Target, a PRC-barrel domain-containing protein from Haladaptatus: MRRLPAKEDESKPVFNVDDEKVGIVTEVKNGIAYVDPHPSLLNEYKMLLGWKDDSKEIYPLPRDAIAEITDKEVRLQTRDSEHEDD

Starting design, a 91-residue minibinder: PEIINQTLEAEPFDDEEDFKVFLSNQAYDYLEDERDDIKRIRYRQLGDTTVTQVSKTKFIETATILATVIYKKGRVETFIFNNKVNVTVPQ

Backbone model:
Amino acid sequence: MRRLPAKEDESKPVFNVDDEKVGIVTEVKNGIAYVDPHPSLLNEYKMLLGWKDDSKEIYPLPRDAIAEITDKEVRLQTRDSEHEDD
Amino acid sequence: PEIINQTLEAEPFDDEEDFKVFLSNQAYDYLEDERDDIKRIRYRQLGDTTVTQVSKTKFIETATILATVIYKKGRVETFIFNNKVNVTVPQ
Repeated sequence: MRRLPAKEDESKPVFNVDDEKVGIVTEVKNGIAYVDPHPSLLNEYKMLLGWKDDSKEIYPLPRDAIAEITDKEVRLQTRDSEHEDD
Repeated sequence: PEIINQTLEAEPFDDEEDFKVFLSNQAYDYLEDERDDIKRIRYRQLGDTTVTQVSKTKFIETATILATVIYKKGRVETFIFNNKVNVTVPQ
């Protein structure tokens, strides 16, 4: 629940609070899960996760966006606001 | 604001975005460990990132992160994280 992503979390699907598929974890490095976004993911959800660079194929998943990592999946949350570029 | 000095270990980062996500994740872990009822934490880098090569396989990267903790009841706290990241190239 409060753990960082690890190698065993690679290949897990990622779901948002509405049970919509966000993508799949393709790599974990430095405790960061990198996600290949689902093709139908709405831009609204990409903006909430800070995934703004359209030239990228995979994106880092911020730890504060993760509600839970289970044996089978990664579940997201949004803590009342979008991420900002600072 | 309270000043927190951290020494961290990492493998090389692909770009500055990954480095910033790494630092914000480390700040999150520090702050969440001792605190209840956090609504949100906002992160901003103060000043520039420095990179110093120590050896063929080791680098030191530094950056200062301002973290603003907003509690569910509305109280706000600020923290300054002085981060020293020991980066080791895997073989």

The binder meets the target mainly through its first helix and the preceding loop. The loop lies against target K29 and N30 and reaches K56. The helix crosses a largely hydrophobic patch of target I32, Y34 and P60, then continues past R63 and D64 to R2. All structures and effects on binding described here come from computation, so they are plausible estimates rather than measurements. Every substitution is in the binder, and each variant is compared with the working design, the best one so far.

## Variant 1: D18I

Binder D18, in the first helix, rests against target Y34 and hydrogen-bonds to it. With isoleucine here, predicted binding is essentially unchanged, and D18 stays. I18 touches target Y34 and P60, while binder V21 loses its P60 contact. The new nonpolar packing may roughly offset the lost interactions.

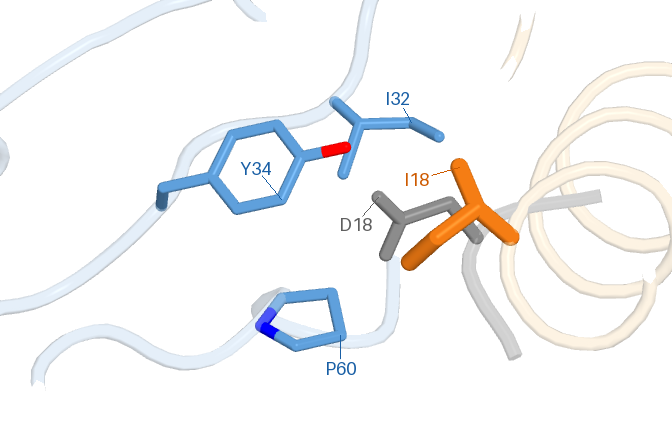
D18I is shown with the old side chain in gray, the new one in orange, and target I32, Y34 and P60 in blue. In every panel, a dashed line is a polar contact in that particular model; the description keeps to bonds found in a majority of the models.

## Variant 2: F13I

Binder F13 lies in the loop, against target N30. The isoleucine variant ranks about the same and is not adopted. I13 still covers N30, suggesting that a ring is not essential, although the salt bridge from binder D14 to target K29 disappears.

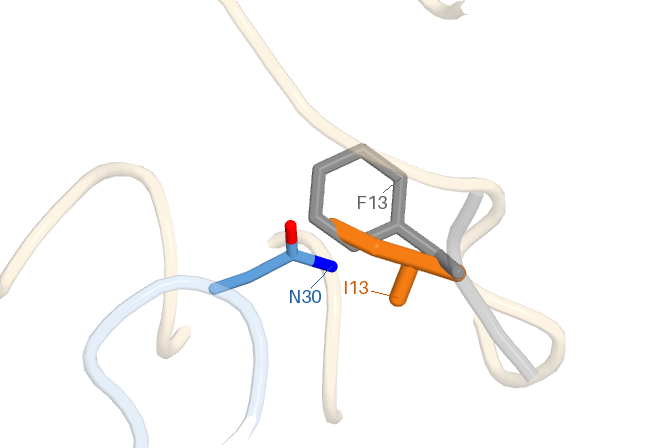
F13I is shown beside target N30.

## Variant 3: D14K and R35Y

Binder loop residue D14 pairs with target K29, whereas R35, in the first helix, has no consistent partner. Together the substitutions leave the ranking about level, and neither is kept. K14 bridges to target E27 and leans on Y34, perhaps compensating for the old pair. Y35 finds no steady contact, and binder Y43 gains a backbone hydrogen bond with target E84.

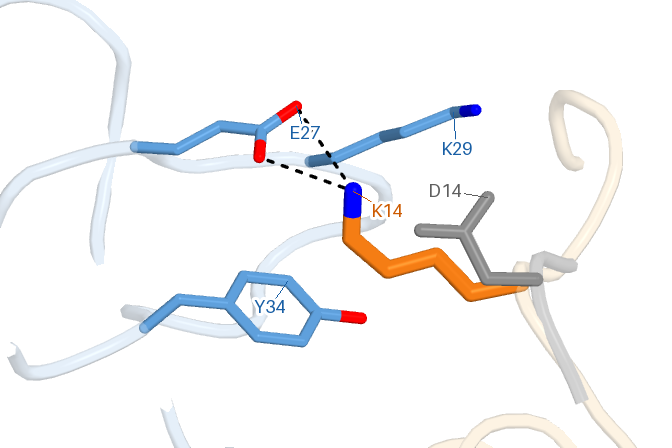
D14K is shown with target E27, K29 and Y34.

## Variant 4: D18H

Histidine replaces the aspartate that hydrogen-bonds to target Y34. The result is a poorer predicted binder, so D18 remains. H18 preserves both the bond and the packing, leaving the loss unexplained by the contacts.

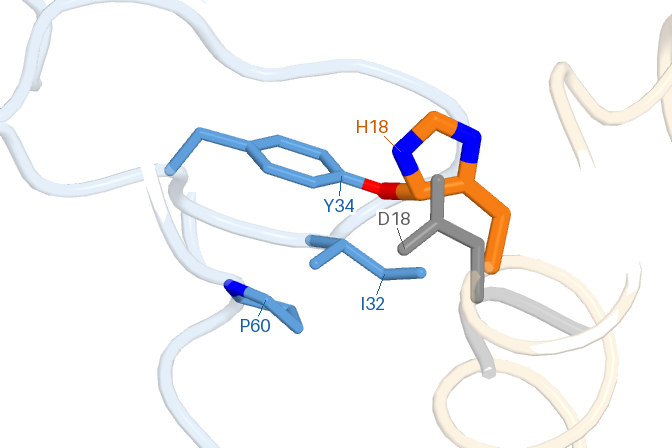
D18H appears near target I32, Y34 and P60.

## Variant 5: E11N

Binder E11, in the loop, hydrogen-bonds to target N30 through its backbone. Asparagine brings a large predicted loss and is discarded. The variant cannot be placed reliably on the target. Since asparagine has the same backbone groups, the side chain's length or charge may matter indirectly.

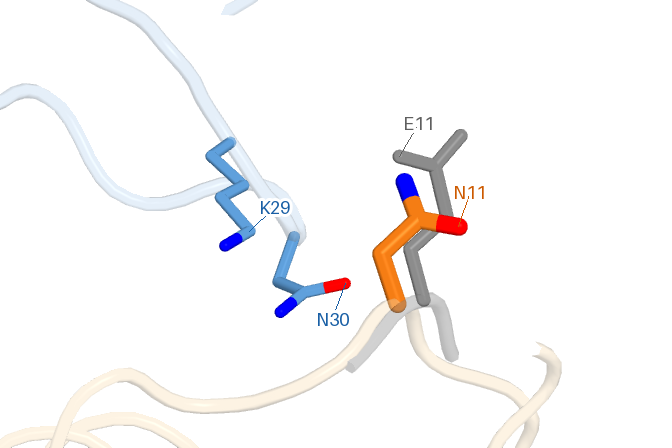
E11N is shown beside target K29 and N30.

## Variant 6: F22V

From the first helix, binder F22 presses against target N30. Valine is predicted to weaken binding sharply, and F22 is retained. No dependable bound arrangement emerges. A short, β-branched side chain probably covers less of N30 and is also less suited to a helix.

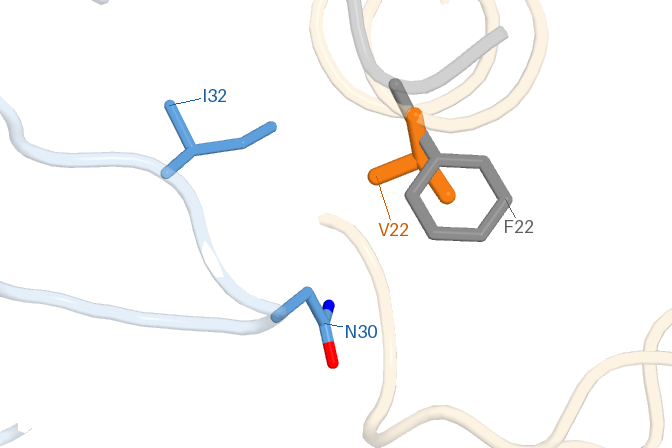
F22V is shown with target N30 and I32.

## Variant 7: F13T and D33E

Binder F13 touches target N30, while helix residue D33 makes no lasting contact. This variant ranks far worse and is dropped. Its position on the target is uncertain. Given that isoleucine is tolerated, losing nonpolar bulk at 13 is a plausible cause, but D33E cannot be excluded.

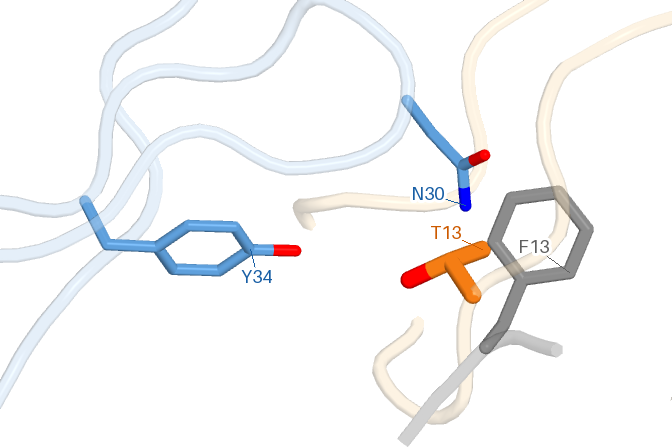
F13T, overlaid on the working design's pose, is shown near target N30 and Y34.

## Variant 8: E11W

Tryptophan replaces the glutamate whose backbone bonds to target N30. It is predicted to diminish binding greatly and is not kept. As with asparagine, the complex is poorly defined. Both substitutions remove a negative charge, which may matter near the basic target K29.

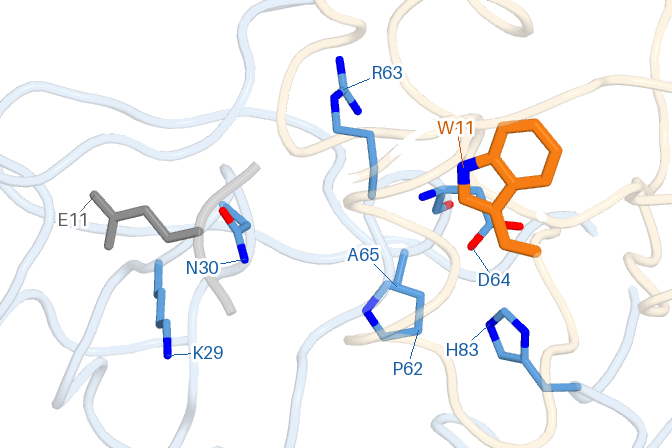
E11W, overlaid on the working design's pose, is shown with target residues including K29, N30, P62 and R63.

## Variant 9: V21S

Binder V21 sits in the first helix against target I32 and P60. Serine makes a much poorer predicted binder, so valine stays. The variant has no trustworthy placement, and a small polar side chain is probably a poor match for this hydrophobic patch.

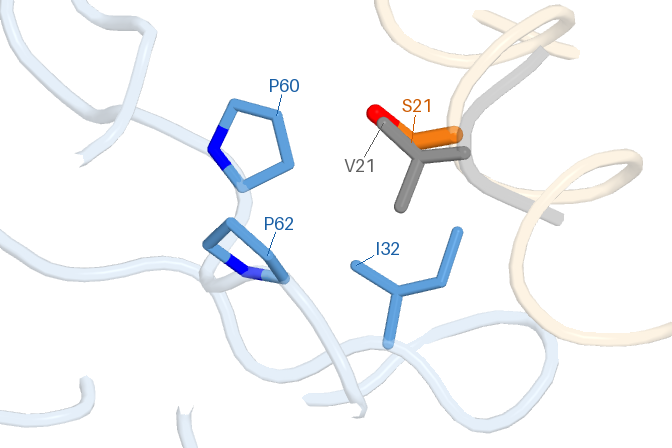
V21S is shown facing target I32, P60 and P62.

## Variant 10: Y28F

Farther along the helix, binder Y28 lies against target R63 and D64. Removing its hydroxyl is predicted to strengthen binding, and Y28F enters the working design. F28 touches the same residues, so the ring appears sufficient for this packing, but the contacts do not account for the gain.

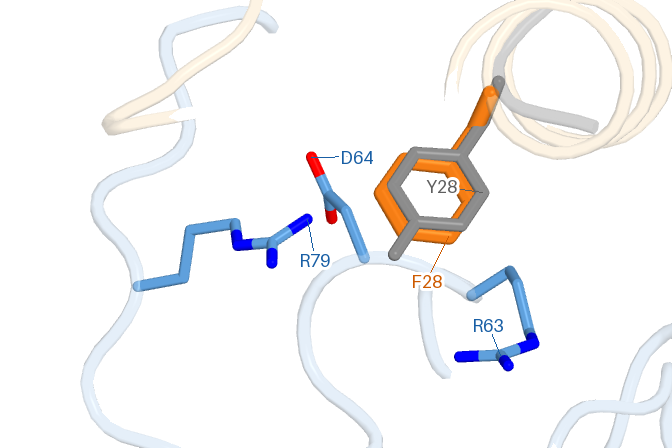
Y28F is shown with target R63, D64 and R79.

## Variant 11: D14K

The binder aspartate paired with target K29 again becomes lysine, now as a single substitution. The variant ranks worse and is set aside. K14 once more bridges to target E27 and touches Y34. These contacts do not explain the difference from variant 3, which also carries R35Y and lacks Y28F.

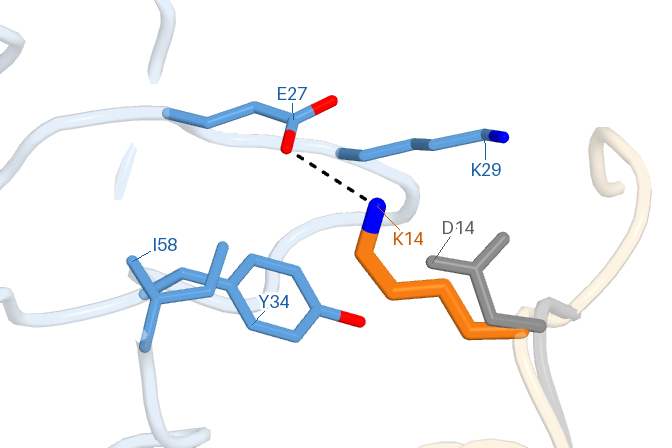
D14K appears among target E27, K29, Y34 and I58.

## Variant 12: E11D

Aspartate shortens binder E11, whose backbone bonds to target N30, while preserving its charge. The outcome is a predicted loss, and E11 stays. The backbone bond survives. The penalty is milder than with asparagine or tryptophan, consistent with charge helping here and length also contributing in this design.

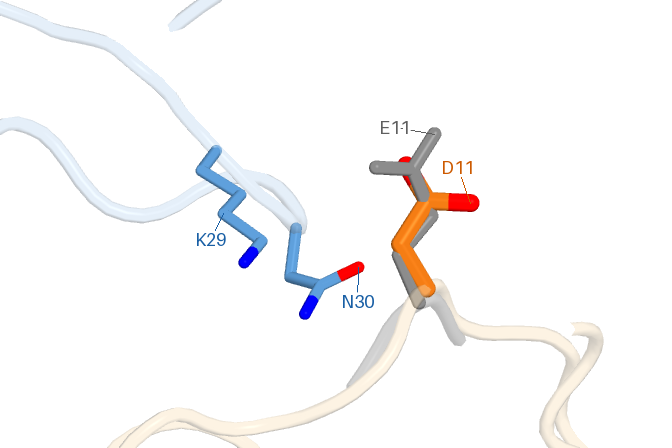
E11D is shown beside target K29 and N30.

## Variant 13: D29M

Binder D29, in the first helix, has no regular contact with the target. Methionine is predicted to boost binding substantially and joins F28 in the working design. M29 reaches target R3 and L4. Binder N25 now also touches L4, binder E17 meets target P60, and binder E32 regains the salt bridge to target R2 seen at the start. A long nonpolar side chain likely buries L4 and the aliphatic part of R3, extending the interface along the target's N-terminal segment.

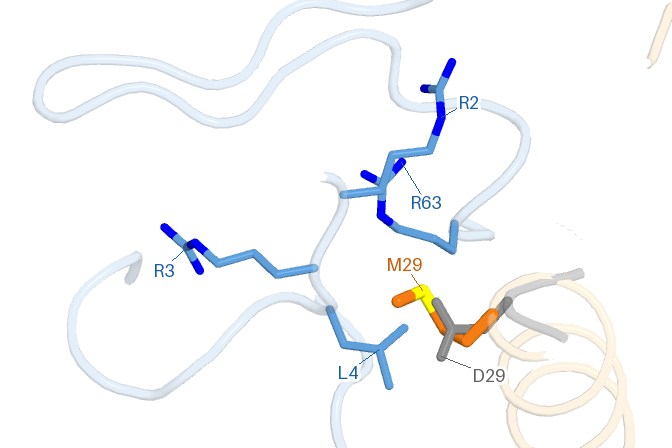
D29M is shown with target R2, R3, L4 and R63.

## Variant 14: E11D

Aspartate again replaces binder E11 next to target N30, this time with M29 present. Predicted binding hardly changes, and the substitution is not adopted. The backbone bond persists. The broader interface around M29 may make the design less sensitive to side-chain length at 11.

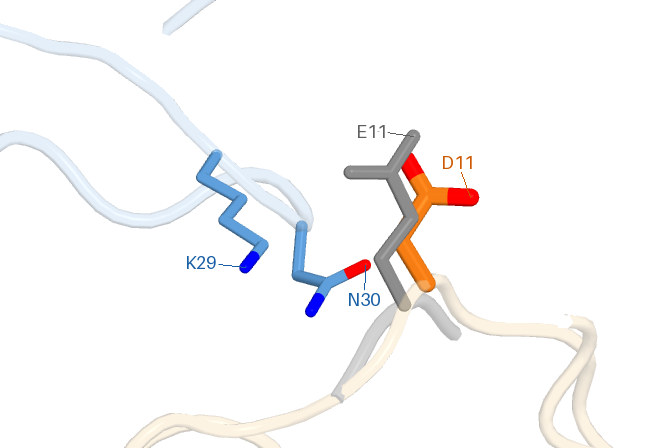
E11D appears next to target K29 and N30.

## Variant 15: F28Y and A67V

Binder F28 now touches target R2, R63 and D64, while A67, in the fourth strand, has no steady partner. The variant ranks about level with the working design, which stands. Y28 keeps R63 and D64 but not R2, V67 remains unengaged, and binder Y43 gains a hydrogen bond to D64. The earlier preference for phenylalanine may depend on context or be masked by A67V.

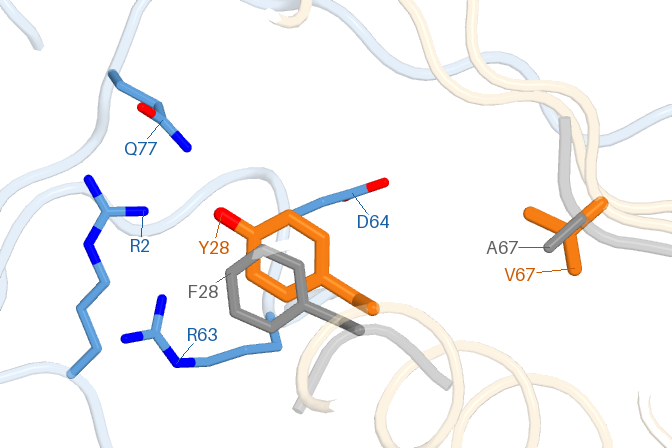
F28Y and A67V are shown with target R2, R63, D64 and Q77.

## Variant 16: F22L and F28L

Leucine replaces both binder F22, against target N30, and F28, against target R2, R63 and D64. The pair is predicted to weaken binding and is rejected. L22 still touches N30, but L28 loses R2. Binder F13, D14 and M29 also lose their contacts with target N30, K29 and R3, respectively. The broad rings may help seat the helix, although neither substitution can be blamed alone.

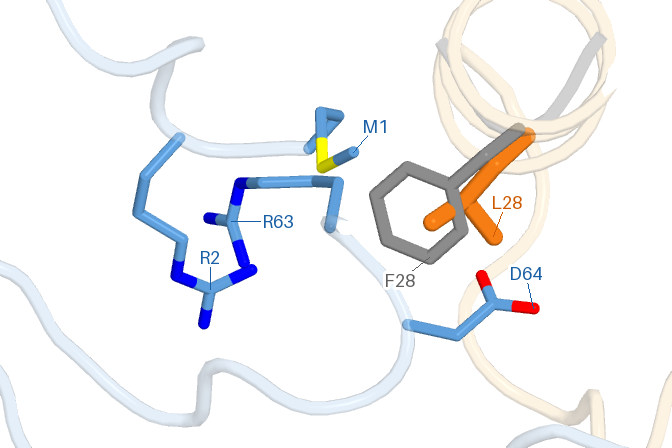
F28L is shown with target M1, R2, R63 and D64.

## Variant 17: A10H and Q26M

Binder A10, in the first strand, only grazes target N30, and helix residue Q26 just brushes target L4. Changing both gives a large predicted loss, and neither is carried forward. No reliable complex is obtained, so contacts offer no explanation. Crowding by histidine beside the loop is possible, but Q26M could also be responsible.

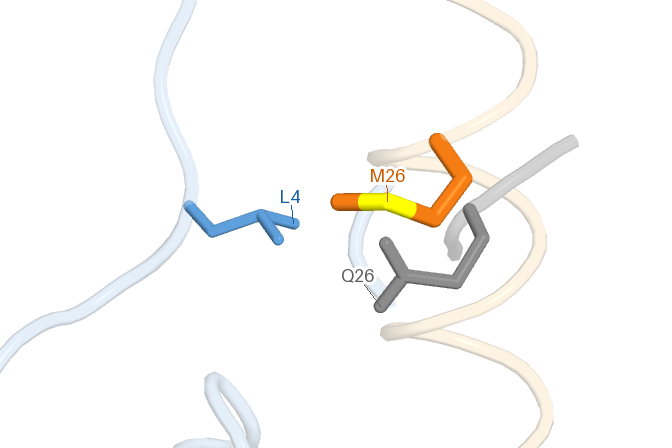
Q26M, overlaid on the working design's pose, is shown beside target L4.

## Variant 18: D14N and R35W

Binder D14 forms a salt bridge with target K29, and R35, late in the first helix, has no stable contact. This variant is a better predicted binder, and both substitutions are kept. N14 makes only glancing contact with target K29 and Y34, whereas W35 lies against target R2 and R63. Binder D36 gains a salt bridge to R2, binder E32 exchanges its own for a backbone hydrogen bond, and binder E17 leaves target P60. Tryptophan's broad ring suits arginine side chains, which could explain the gain, but neither substitution is tested alone.

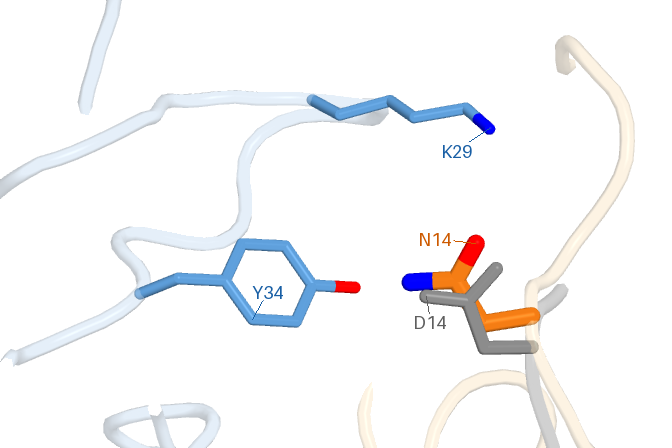
D14N is shown near target K29 and Y34.

## The final design

The best design carries D14N, Y28F, D29M and R35W, and is a far better predicted binder than the starting design.

Final sequence: PEIINQTLEAEPFNDEEDFKVFLSNQAFMYLEDEWDDIKRIRYRQLGDTTVTQVSKTKFIETATILATVIYKKGRVETFIFNNKVNVTVPQ

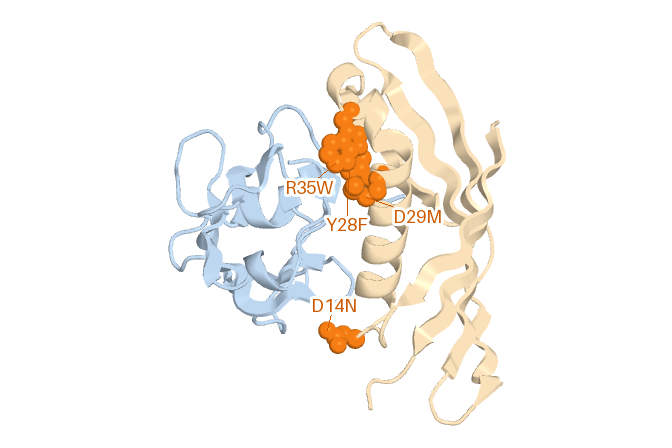
The final complex is shown with the target in pale blue, the binder in pale orange, and side chains that differ from the start as orange spheres.

## What the predictions favor

The predictions favor a helix that lays nonpolar side chains along the target, from the I32 and P60 patch to the N-terminal segment. That means a hydrophobic residue such as valine at binder position 21, phenylalanine at 22 against target N30, and an aromatic ring at 28 against target R63 and D64. Methionine at 29, reaching target R3 and L4, gives the largest predicted gain. Tryptophan at 35, against target R2 and R63, is favored in combination with N14.

In the binder loop, the preferences are an acidic residue at 11, most dependably glutamate, and a bulky nonpolar one at 13. Polar contacts complete the modelled interface: binder D15 and E17 pair with target K56, D18 bonds to target Y34, N25 bonds to the backbone of target R63, and E32 and D36 engage target R2. The salt bridge from position 14 appears dispensable.

The predictions argue against asparagine or tryptophan at 11, lysine alone at 14, histidine at 18, serine at 21 and valine at 22. They also disfavor F13T with D33E, F22L with F28L, and A10H with Q26M, though these are judged only as pairs.